User: The target is a phage-barnase-EndoU-colicinE5/D-RelE-like nuclease 2 domain-containing protein from a Candidatus Bathyarchaeota archaeon.

Target sequence: MEGCDEFTVSDNVVKHVFKRHRDWVNMIGLRSVEDVKTFMMDVLKRPDEVYRDNFNGNIRYFLRRISDDYWLCVITVGSEARTAYLINQKKYSRYRVARWL

Starting antibody Fv, each chain numbered sequentially: VH: EVQLQESGPSLVKPSQTLSLTCSVTGDSVKNGYWSWIRKFPGNKLEYMGYIDEDGKTYYHPSLKSRISITRDTSKNQHYLQLSSVTTEDTATYYCANTFKFYWGEGTLVTVSA VL: DIVLTQSPATLSVTPGDSVSLSCRASQSVFRVLHWYQQKSHESPRLLIKYASILDSGIPSRFSGSGSGTDFTLSINSVETEDFGMYFCQQTLSSPYTFGGGTKLEIK

This is the structural model for those sequences.
């Protein structure tokens, strides 16, 4: 039931992701901070999978599959996006067992 | 070395359920998004849906009321069921793995009275 | 749904010509767009993934370019085995969608 109007993705977070997470930004061809913000908002609006953190229920993980080996994962605390990064198959499997509800 | 092979009836009557099997060798149906895609007369391709590593499914919204994708990991197979078919469901049906880019050979299914 | 529009619908060429096939998306798919070749009575064959990455075993005369909404598949010096249908596909967002195809045929 969550729409993009219920999440905030600040410009500072977007700039951080664009600068610090060049691996997935380059992989899927995000050429600007505007592209990063657009894609993060799309993942939050239409995720493939959503999980809550098993230690802190305010933390959620919104996943979009982008390749055989990788998901993009957008992390929120409450309604605020805090970062986004790639999760590979190994980390995905580990989190499914040990981190996510 | 990965092979995907569709099997099932080539002729189905309107209102019946179309049932197809995808047999996979060289990889596990537990790995990745195992999907069904169909090609209509006139070369239009439609992505129908998938089953993921956890057994969760995604279905194209236009098919959601009629489609079921399931799997049997012991047989290394996944399945398509499409209920209440009409002649507009006549197509070549492919099983596939979306992000590994595997495709089966395809099977023509004709829906005809 | 993200609509992919391919043009032209049919492209008639002589072997040795160089050609470009277009795929335009109704909204940005960034680089998450793939190109397939399909010959009569065969399964689609992956040529290019993620706009520009040539799949293993595909001849270097094939190349892909573009990002966002406008994509091009180029074939440098078409060979007789290249005739057939060409489709683009986006896998950025479900439902994943295909273009309507371009038929490459001998003139």
């Amino acid at each position: 039931m969550e729409g993009c109007d219920e999440f905030t993705v600040s410009d500072n977070v977007v700039k951080h992701v664009f600068k610090r997470h060049r691996d997935w930004v380059n992989m899927i061809g995000l050429r600007s901070v505007e592209d990063v913000k657009t894609f993060m908002m799309d993942v939050l609006k239409r995720p493939d999978e959503v999980y809550r953190d098993n230690f802190n229920g305010n933390i959620r993980y919104f996943l979009r599959r982008i390749s055989d080996d990788y998901w993009l994962c957008v992390i929120t605390v409450g309604s605020e996006a805090r970062t986004a990064y790639l999760i590979n198959q190994k980390k995905y499997s580990r989190y499914r067992v040990a981190r996510w509800l | 070395e990965v092979q995907l092979q569709e099997s099932g009836p080539s002729l189905v009557k309107p209102s019946q359920t179309l049932s197809l099997t995808c047999s996979v060798t060289g990889d596990s149906v537990k790995n990745g998004y195992w999907s069904w895609i169909r090609k209509f007369p006139g070369n239009k391709l439609e992505y129908m849906g998938y089953i993921d590593e956890d057994g969760k499914t995604y279905y194209h919204p236009s098919l959601k009321s009629r489609i079921s994708i399931t799997r049997d990991t012991s047989k290394n197979q996944h399945y398509l069921q499409l209920s209440s078919v009409t002649t507009e469901d006549t197509a070549t049906y492919y099983c596939a793995n979306t992000f590994k880019f595997y495709w089966g050979e395809g099977t023509l299914v004709t829906v005809s009275a | 749904d993200i609509v992919l529009t391919q043009s032209p619908a049919t492209l008639s060429v002589t072997p040795g010509d160089s050609v470009s096939l277009s795929c335009r998306a109704s909204q940005s798919v960034f680089r998450v767009l793939h190109w397939y070749q399909q010959k009569s009575h065969e399964s689609p064959r992956l040529l290019i993934k993620y706009a520009s990455i040539l799949d293993s075993g595909i001849p270097s005369r094939f190349s892909g370019s573009g990002s966002g909404t406008d994509f091009t598949l180029s074939i440098n010096s078409v060979e007789t085995e290249d005739f057939g249908m060409y489709f683009c596909q986006q896998t950025l967002s479900s439902p994943y969608t295909f273009g309507g195809g371009t038929k490459l045929e001998i003139k």

Expert: All structures and binding outcomes here are computed, not measured.

User: The first candidate combines heavy-chain Lys56→Asp with light-chain Phe30→Trp. Lys56 salt-bridges target Glu49, and Phe30 rests against target Leu30, Asp35 and Phe39. What happens?

Expert: Predicted affinity decreases sharply, and no reliable pose emerges. Aspartate may repel Glu49, or tryptophan may crowd its site.

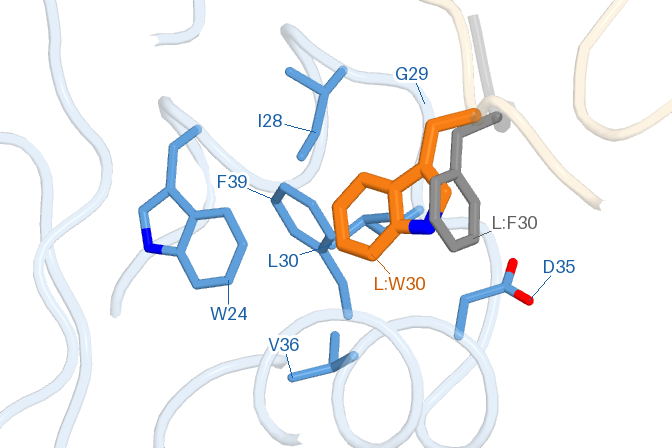
Light-chain Phe30→Trp on the parent's pose near target Leu30, Asp35 and Phe39, with the old side chain gray, the new orange and the target blue. In every panel, a dashed line is a polar contact in that particular model; a bond that most other predictions lack is treated as absent in the text.

User: What about heavy-chain Phe99→Asn with light-chain Ser93→Asn? Phe99 lies along target Arg65 through Asp68, while Ser93 grazes target Arg46 and Arg64.

Expert: The predicted effect is strongly negative, leaving the binding geometry uncertain. Asparagine probably cannot replace the ring's broad packing surface.

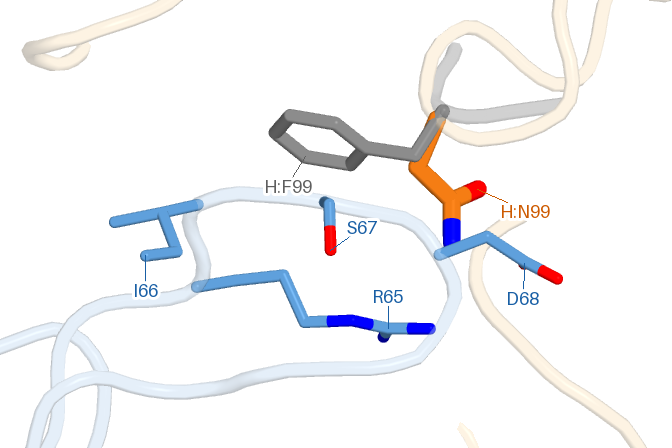
Heavy-chain Phe99→Asn on the parent's pose, beside target Arg65 through Asp68.

User: And heavy-chain Phe99→Tyr with Gly32→Ser? That glycine just brushes target Arg65 and Asp68.

Expert: This scores far below the parent, without a dependable pose. Both replacements add a hydroxyl, perhaps where room is scarce.

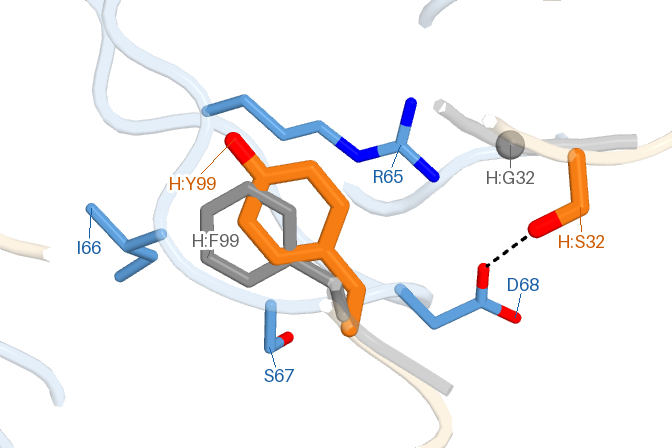
Heavy-chain Phe99→Tyr and Gly32→Ser near target Arg65 through Asp68.

User: Next come light-chain Val32→Ile and Ser94→Lys. Val32 contacts target Ile28, and Ser94 hardly reaches target Asp48.

Expert: The pair is predicted to boost binding and becomes the parent. Ile32 reaches target Ile66 as well as Ile28, and Lys94 salt-bridges Asp48. Extra nonpolar contact and charge pairing plausibly outweigh a lost hydrogen bond between heavy-chain Glu53 and target Gln89.

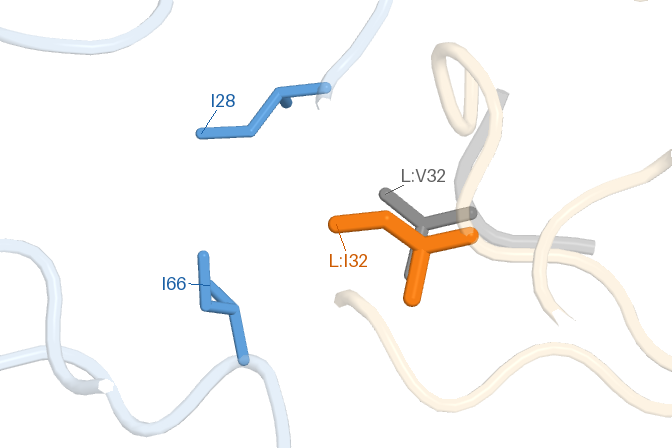
Light-chain Val32→Ile beside target Ile28 and Ile66.

User: How about heavy-chain Tyr33→Arg with light-chain Leu92→Phe? Tyr33 leans on target Arg65. Leu92 touches target Phe39, and its backbone hydrogen-bonds to target Arg64.

Expert: They are predicted to be very damaging, and the complex cannot be placed reliably. Arginine beside Arg65 could be repulsive, though the replacements aren't separated here.

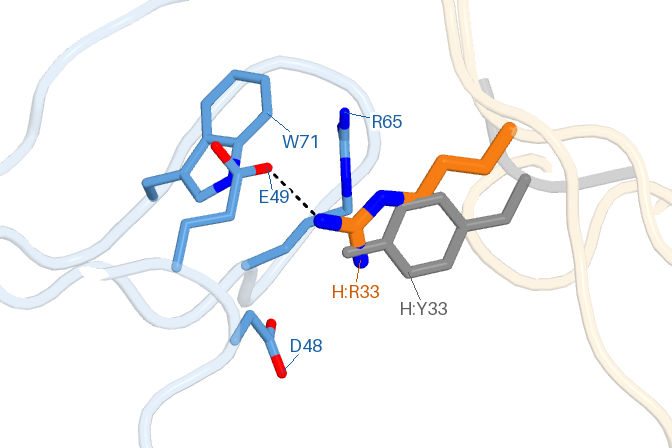
Heavy-chain Tyr33→Arg near target Asp48, Glu49, Arg65 and Trp71.

User: Take heavy-chain Asp54→His with light-chain Phe30→Leu. Asp54 pairs with target Arg96 but sits near Glu49's like charge. Phe30 now also touches target Ile28.

Expert: Predicted affinity decreases steeply. His54 only skims target Glu49 and Tyr51, and the new leucine retains just Phe39. Losing both the salt bridge and much of the ring's packing may explain it.

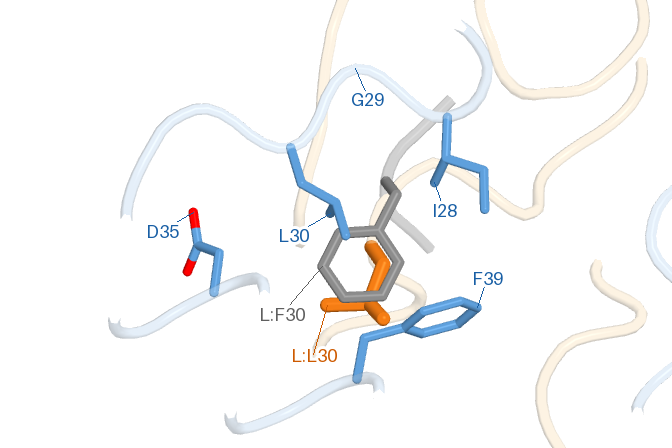
Light-chain Phe30→Leu near target Ile28, Leu30, Asp35 and Phe39.

User: What if heavy-chain Tyr33→His, against target Arg65, accompanies light-chain Phe30→Arg, at the patch around target Phe39?

Expert: That is predicted to diminish binding greatly, with no trustworthy pose. A charge may suit that largely nonpolar patch poorly, and histidine offers Arg65 a smaller ring.

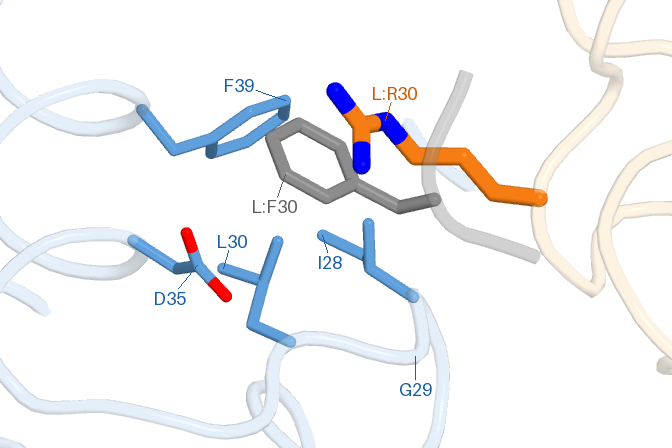
Light-chain Phe30→Arg near target Ile28, Leu30, Asp35 and Phe39.

User: Consider heavy-chain Asp52→Asn and Phe101→Tyr. Asp52 is close to target Glu49, while Phe101 has no consistent target contact.

Expert: The candidate scores below the parent. Asn52 barely meets Glu49, and Tyr101 still makes no lasting contact. Heavy-chain Tyr33 gains a hydrogen bond to Glu49, but the light chain loses packing on target Ile66 and Ser67, which may outweigh the relieved repulsion.

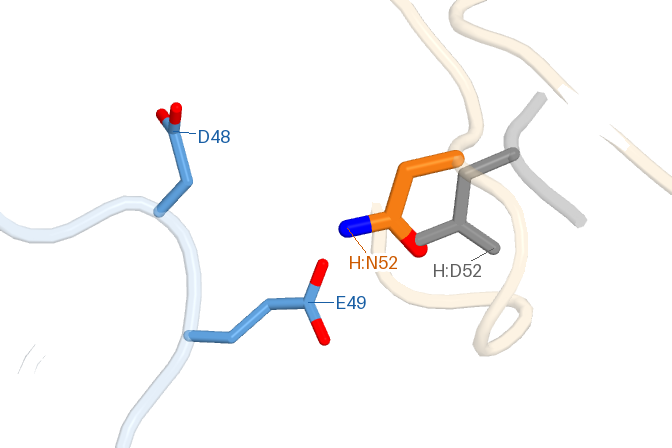
Heavy-chain Asp52→Asn beside target Asp48 and Glu49.

User: And heavy-chain Asp52→Asn with light-chain Lys94→Ser, at the salt bridge to target Asp48?

Expert: The predicted effect is negative. Asn52 again grazes Glu49, while serine falls short of Asp48. The missing salt bridge is a plausible contributor.

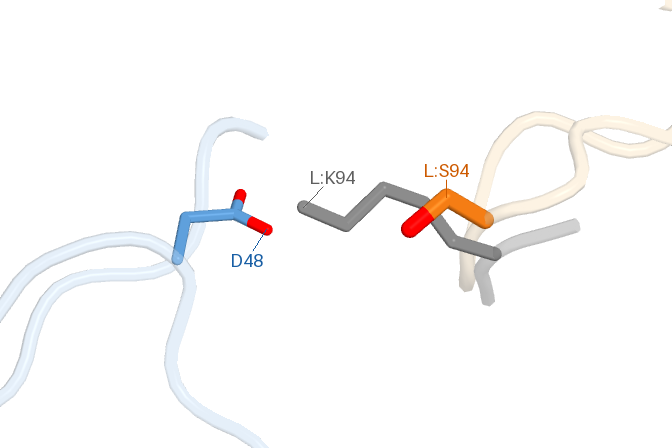
Light-chain Lys94→Ser beside target Asp48.

User: Suppose heavy-chain Asp52→Asn, near target Glu49, goes with heavy-chain Tyr33→Arg, against target Arg65.

Expert: Predicted affinity decreases. Arg33 salt-bridges target Asp48 but lies against the like-charged Arg65, and light-chain packing on target Ile66 and Ser67 disappears. Those costs may exceed the gain.

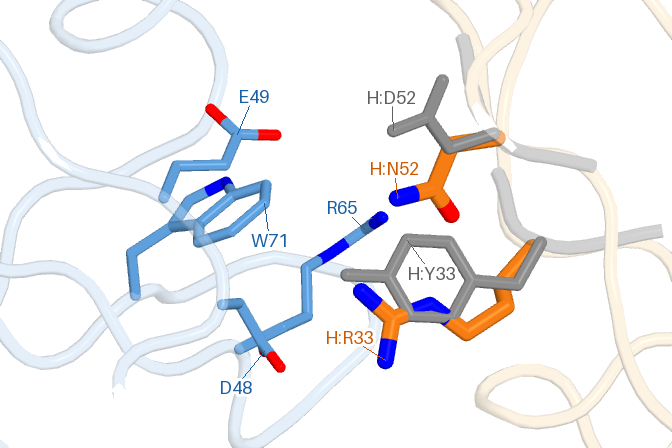
Heavy-chain Tyr33→Arg and Asp52→Asn near target Asp48, Glu49, Arg65 and Trp71.

User: What about heavy-chain Asp54→His, at the target Arg96 salt bridge, together with light-chain Leu92→Phe, against target Phe39?

Expert: This is predicted to be advantageous, and both carry into the new parent. His54 packs against and hydrogen-bonds to target Tyr92 and Arg96. Phe92 keeps Phe39 and the backbone bond to target Arg64, and adds target Asp42. The rings probably cover more surface. Both appeared earlier in lower-scoring pairs, so accompanying replacements seem to matter.

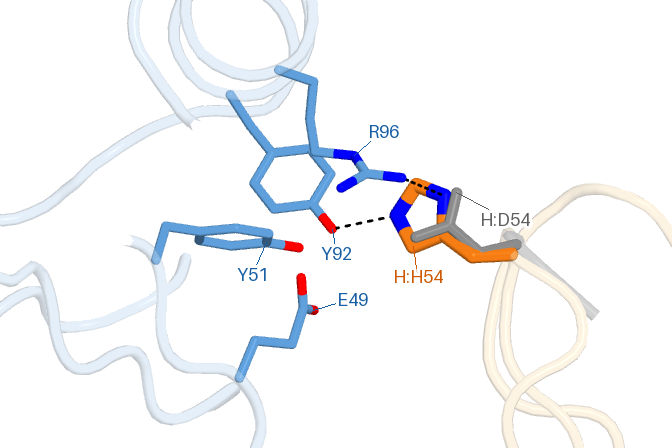
Heavy-chain Asp54→His near target Glu49, Tyr51, Tyr92 and Arg96.

User: Now heavy-chain His54→Asn, at target Tyr92 and Arg96, joins light-chain Phe30→Leu. Phe30 currently covers target Leu30, Asp35, Thr38 and Phe39.

Expert: The pair is predicted to diminish binding. Asn54 keeps only the Tyr92 hydrogen bond, and leucine loses Thr38 and Phe39. Both smaller side chains seem to leave surface uncovered.

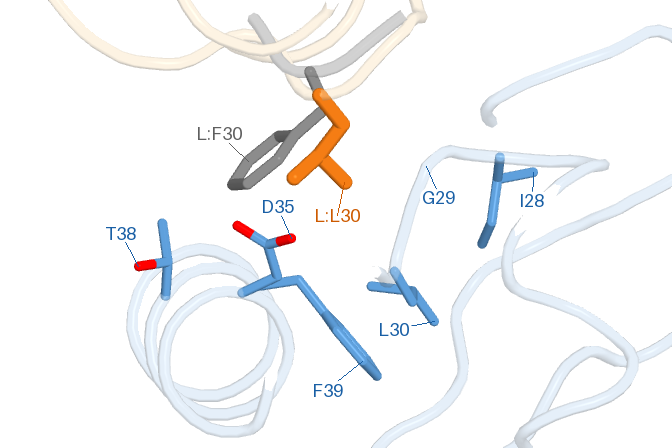
Light-chain Phe30→Leu near target Leu30, Asp35, Thr38 and Phe39.

User: And at those same sites, heavy-chain His54→Asn with light-chain Phe30→Val?

Expert: It scores far below the parent. Asn54 has no stable contact, valine holds only target Phe39, and light-chain Arg31 loses its backbone hydrogen bond to target Ile28. Only position 30 differs from the previous candidate, suggesting valine is too short to seat this loop.

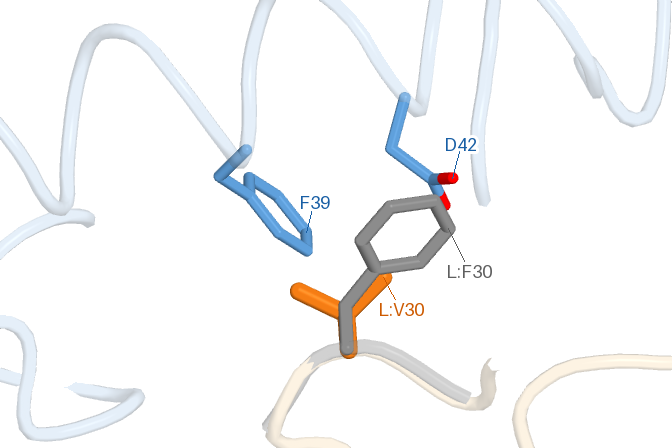
Light-chain Phe30→Val near target Phe39 and Asp42, with the parent overlaid on the candidate's pose.

User: How do charges fare there, with heavy-chain His54→Arg and light-chain Phe30→Glu?

Expert: Predicted affinity decreases markedly, and no credible pose remains. Each may meet a like charge: arginine at target Arg96, glutamate at target Asp35.

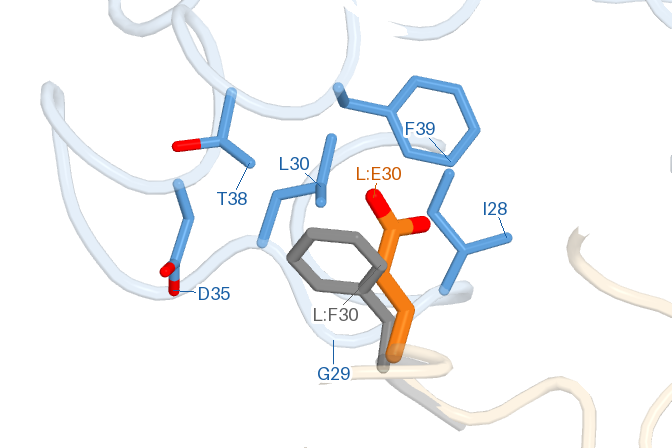
Light-chain Phe30→Glu on the parent's pose, near target Leu30, Asp35, Thr38 and Phe39.

User: What of light-chain Phe30→Lys, at that same patch, with light-chain Lys94→Ser, opposite target Asp48?

Expert: The predicted effect is heavily negative, with the pose unresolved. Lysine might pair with target Asp35, but probably cannot replace the aromatic packing, and serine cannot form the Asp48 salt bridge.

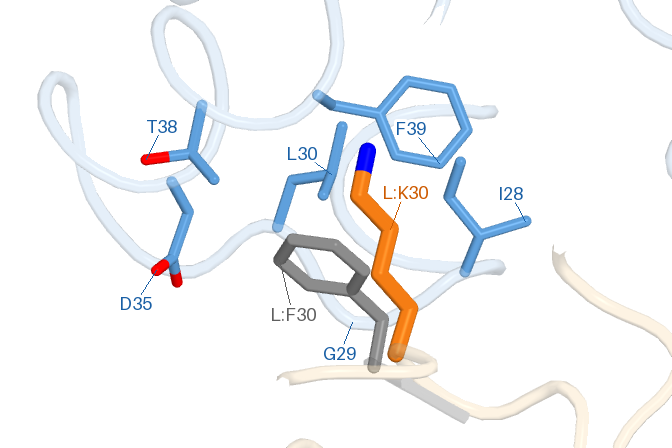
Light-chain Phe30→Lys on the parent's pose, near target Leu30, Asp35, Thr38 and Phe39.

User: Then there is heavy-chain Asp52→Asn, near target Glu49, with light-chain Phe92→Leu. Phe92 contacts target Phe39, Asp42 and Arg64.

Expert: These are predicted to be highly damaging. Leu92 keeps Phe39 and Arg64 but loses Asp42, while Asn52 skims Glu49. The smaller side chain may contribute, but with new contacts appearing elsewhere, the size of the drop is unexplained.

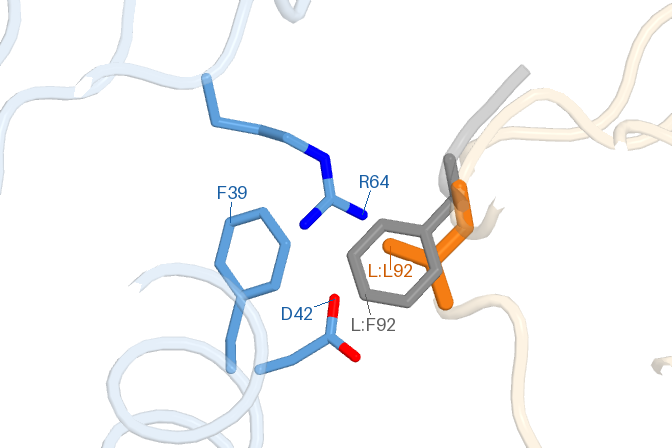
Light-chain Phe92→Leu beside target Phe39, Asp42 and Arg64.

User: How about heavy-chain Tyr50→Lys with light-chain Lys94→Tyr? Tyr50 brushes target Asp48, which Lys94 salt-bridges.

Expert: This candidate scores below the parent. Lys50 takes over the salt bridge, and Tyr94 only grazes target Arg46. Asp48 may be better approached from the light chain, although the contacts don't show why.

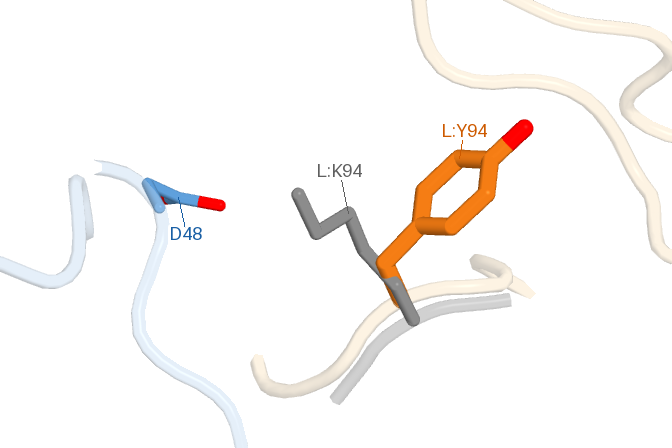
Light-chain Lys94→Tyr beside target Asp48.

User: And heavy-chain Gly32→Ser with light-chain Ser93→Asn? Gly32 lightly touches target Arg65, as Ser93 does target Arg46 and Arg64.

Expert: Predicted affinity decreases. Ser32 hydrogen-bonds to target Asp68, while Asn93 hydrogen-bonds to target Asp42 and rests on Arg46. These gains don't explain the decline; the new bonds may not repay the cost of displacing water.

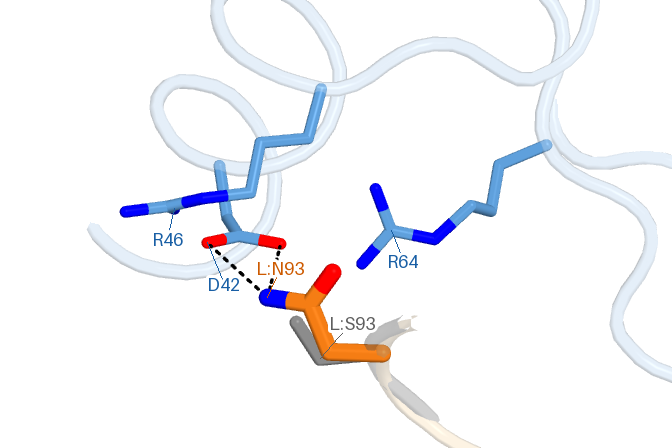
Light-chain Ser93→Asn near target Asp42, Arg46 and Arg64.

User: Which design is best overall, and what does this target want?

Expert: The best carries heavy-chain Asp54→His and light-chain Val32→Ile, Leu92→Phe and Ser94→Lys. It scores far above the start in predicted binding, with moderate confidence in the modelled interface.

Its sequence: VH: EVQLQESGPSLVKPSQTLSLTCSVTGDSVKNGYWSWIRKFPGNKLEYMGYIDEHGKTYYHPSLKSRISITRDTSKNQHYLQLSSVTTEDTATYYCANTFKFYWGEGTLVTVSA VL: DIVLTQSPATLSVTPGDSVSLSCRASQSVFRILHWYQQKSHESPRLLIKYASILDSGIPSRFSGSGSGTDFTLSINSVETEDFGMYFCQQTFSKPYTFGGGTKLEIK

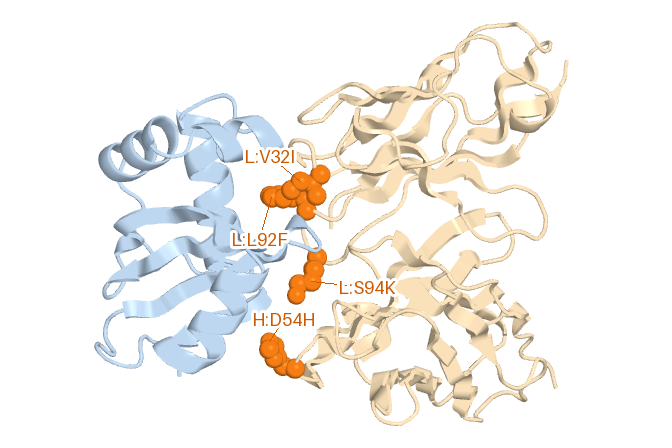
The final complex, with the target pale blue, the antibody pale orange and the replaced side chains as orange spheres.

Replacements came in pairs, so individual preferences are mostly inferred. On the light chain, the predictions favor phenylalanines at 30 and 92 around target Phe39, isoleucine at 32 against target Phe39 and Ile66, and lysine at 94 for target Asp48. On the heavy chain, they favor Tyr33 against target Arg65, Phe99 along target Arg65 through Asp68, and histidine at 54 to pack and hydrogen-bond with target Tyr92 and Arg96.

Other contacts persist but were never varied. Heavy-chain Glu53 and Lys100 salt-bridge target Arg65 and Asp68, respectively, while light-chain Arg31 and Tyr50 hydrogen-bond to the target backbone at Ile28 and Ile66.

The predictions argue against smaller, bulkier or charged residues at light-chain 30, and against added polarity at heavy-chain 32 and 99. They also discourage swapping heavy-chain Asp52 for asparagine, despite the nearby target Glu49. An extra hydrogen bond or one less repulsion does not ensure higher predicted affinity.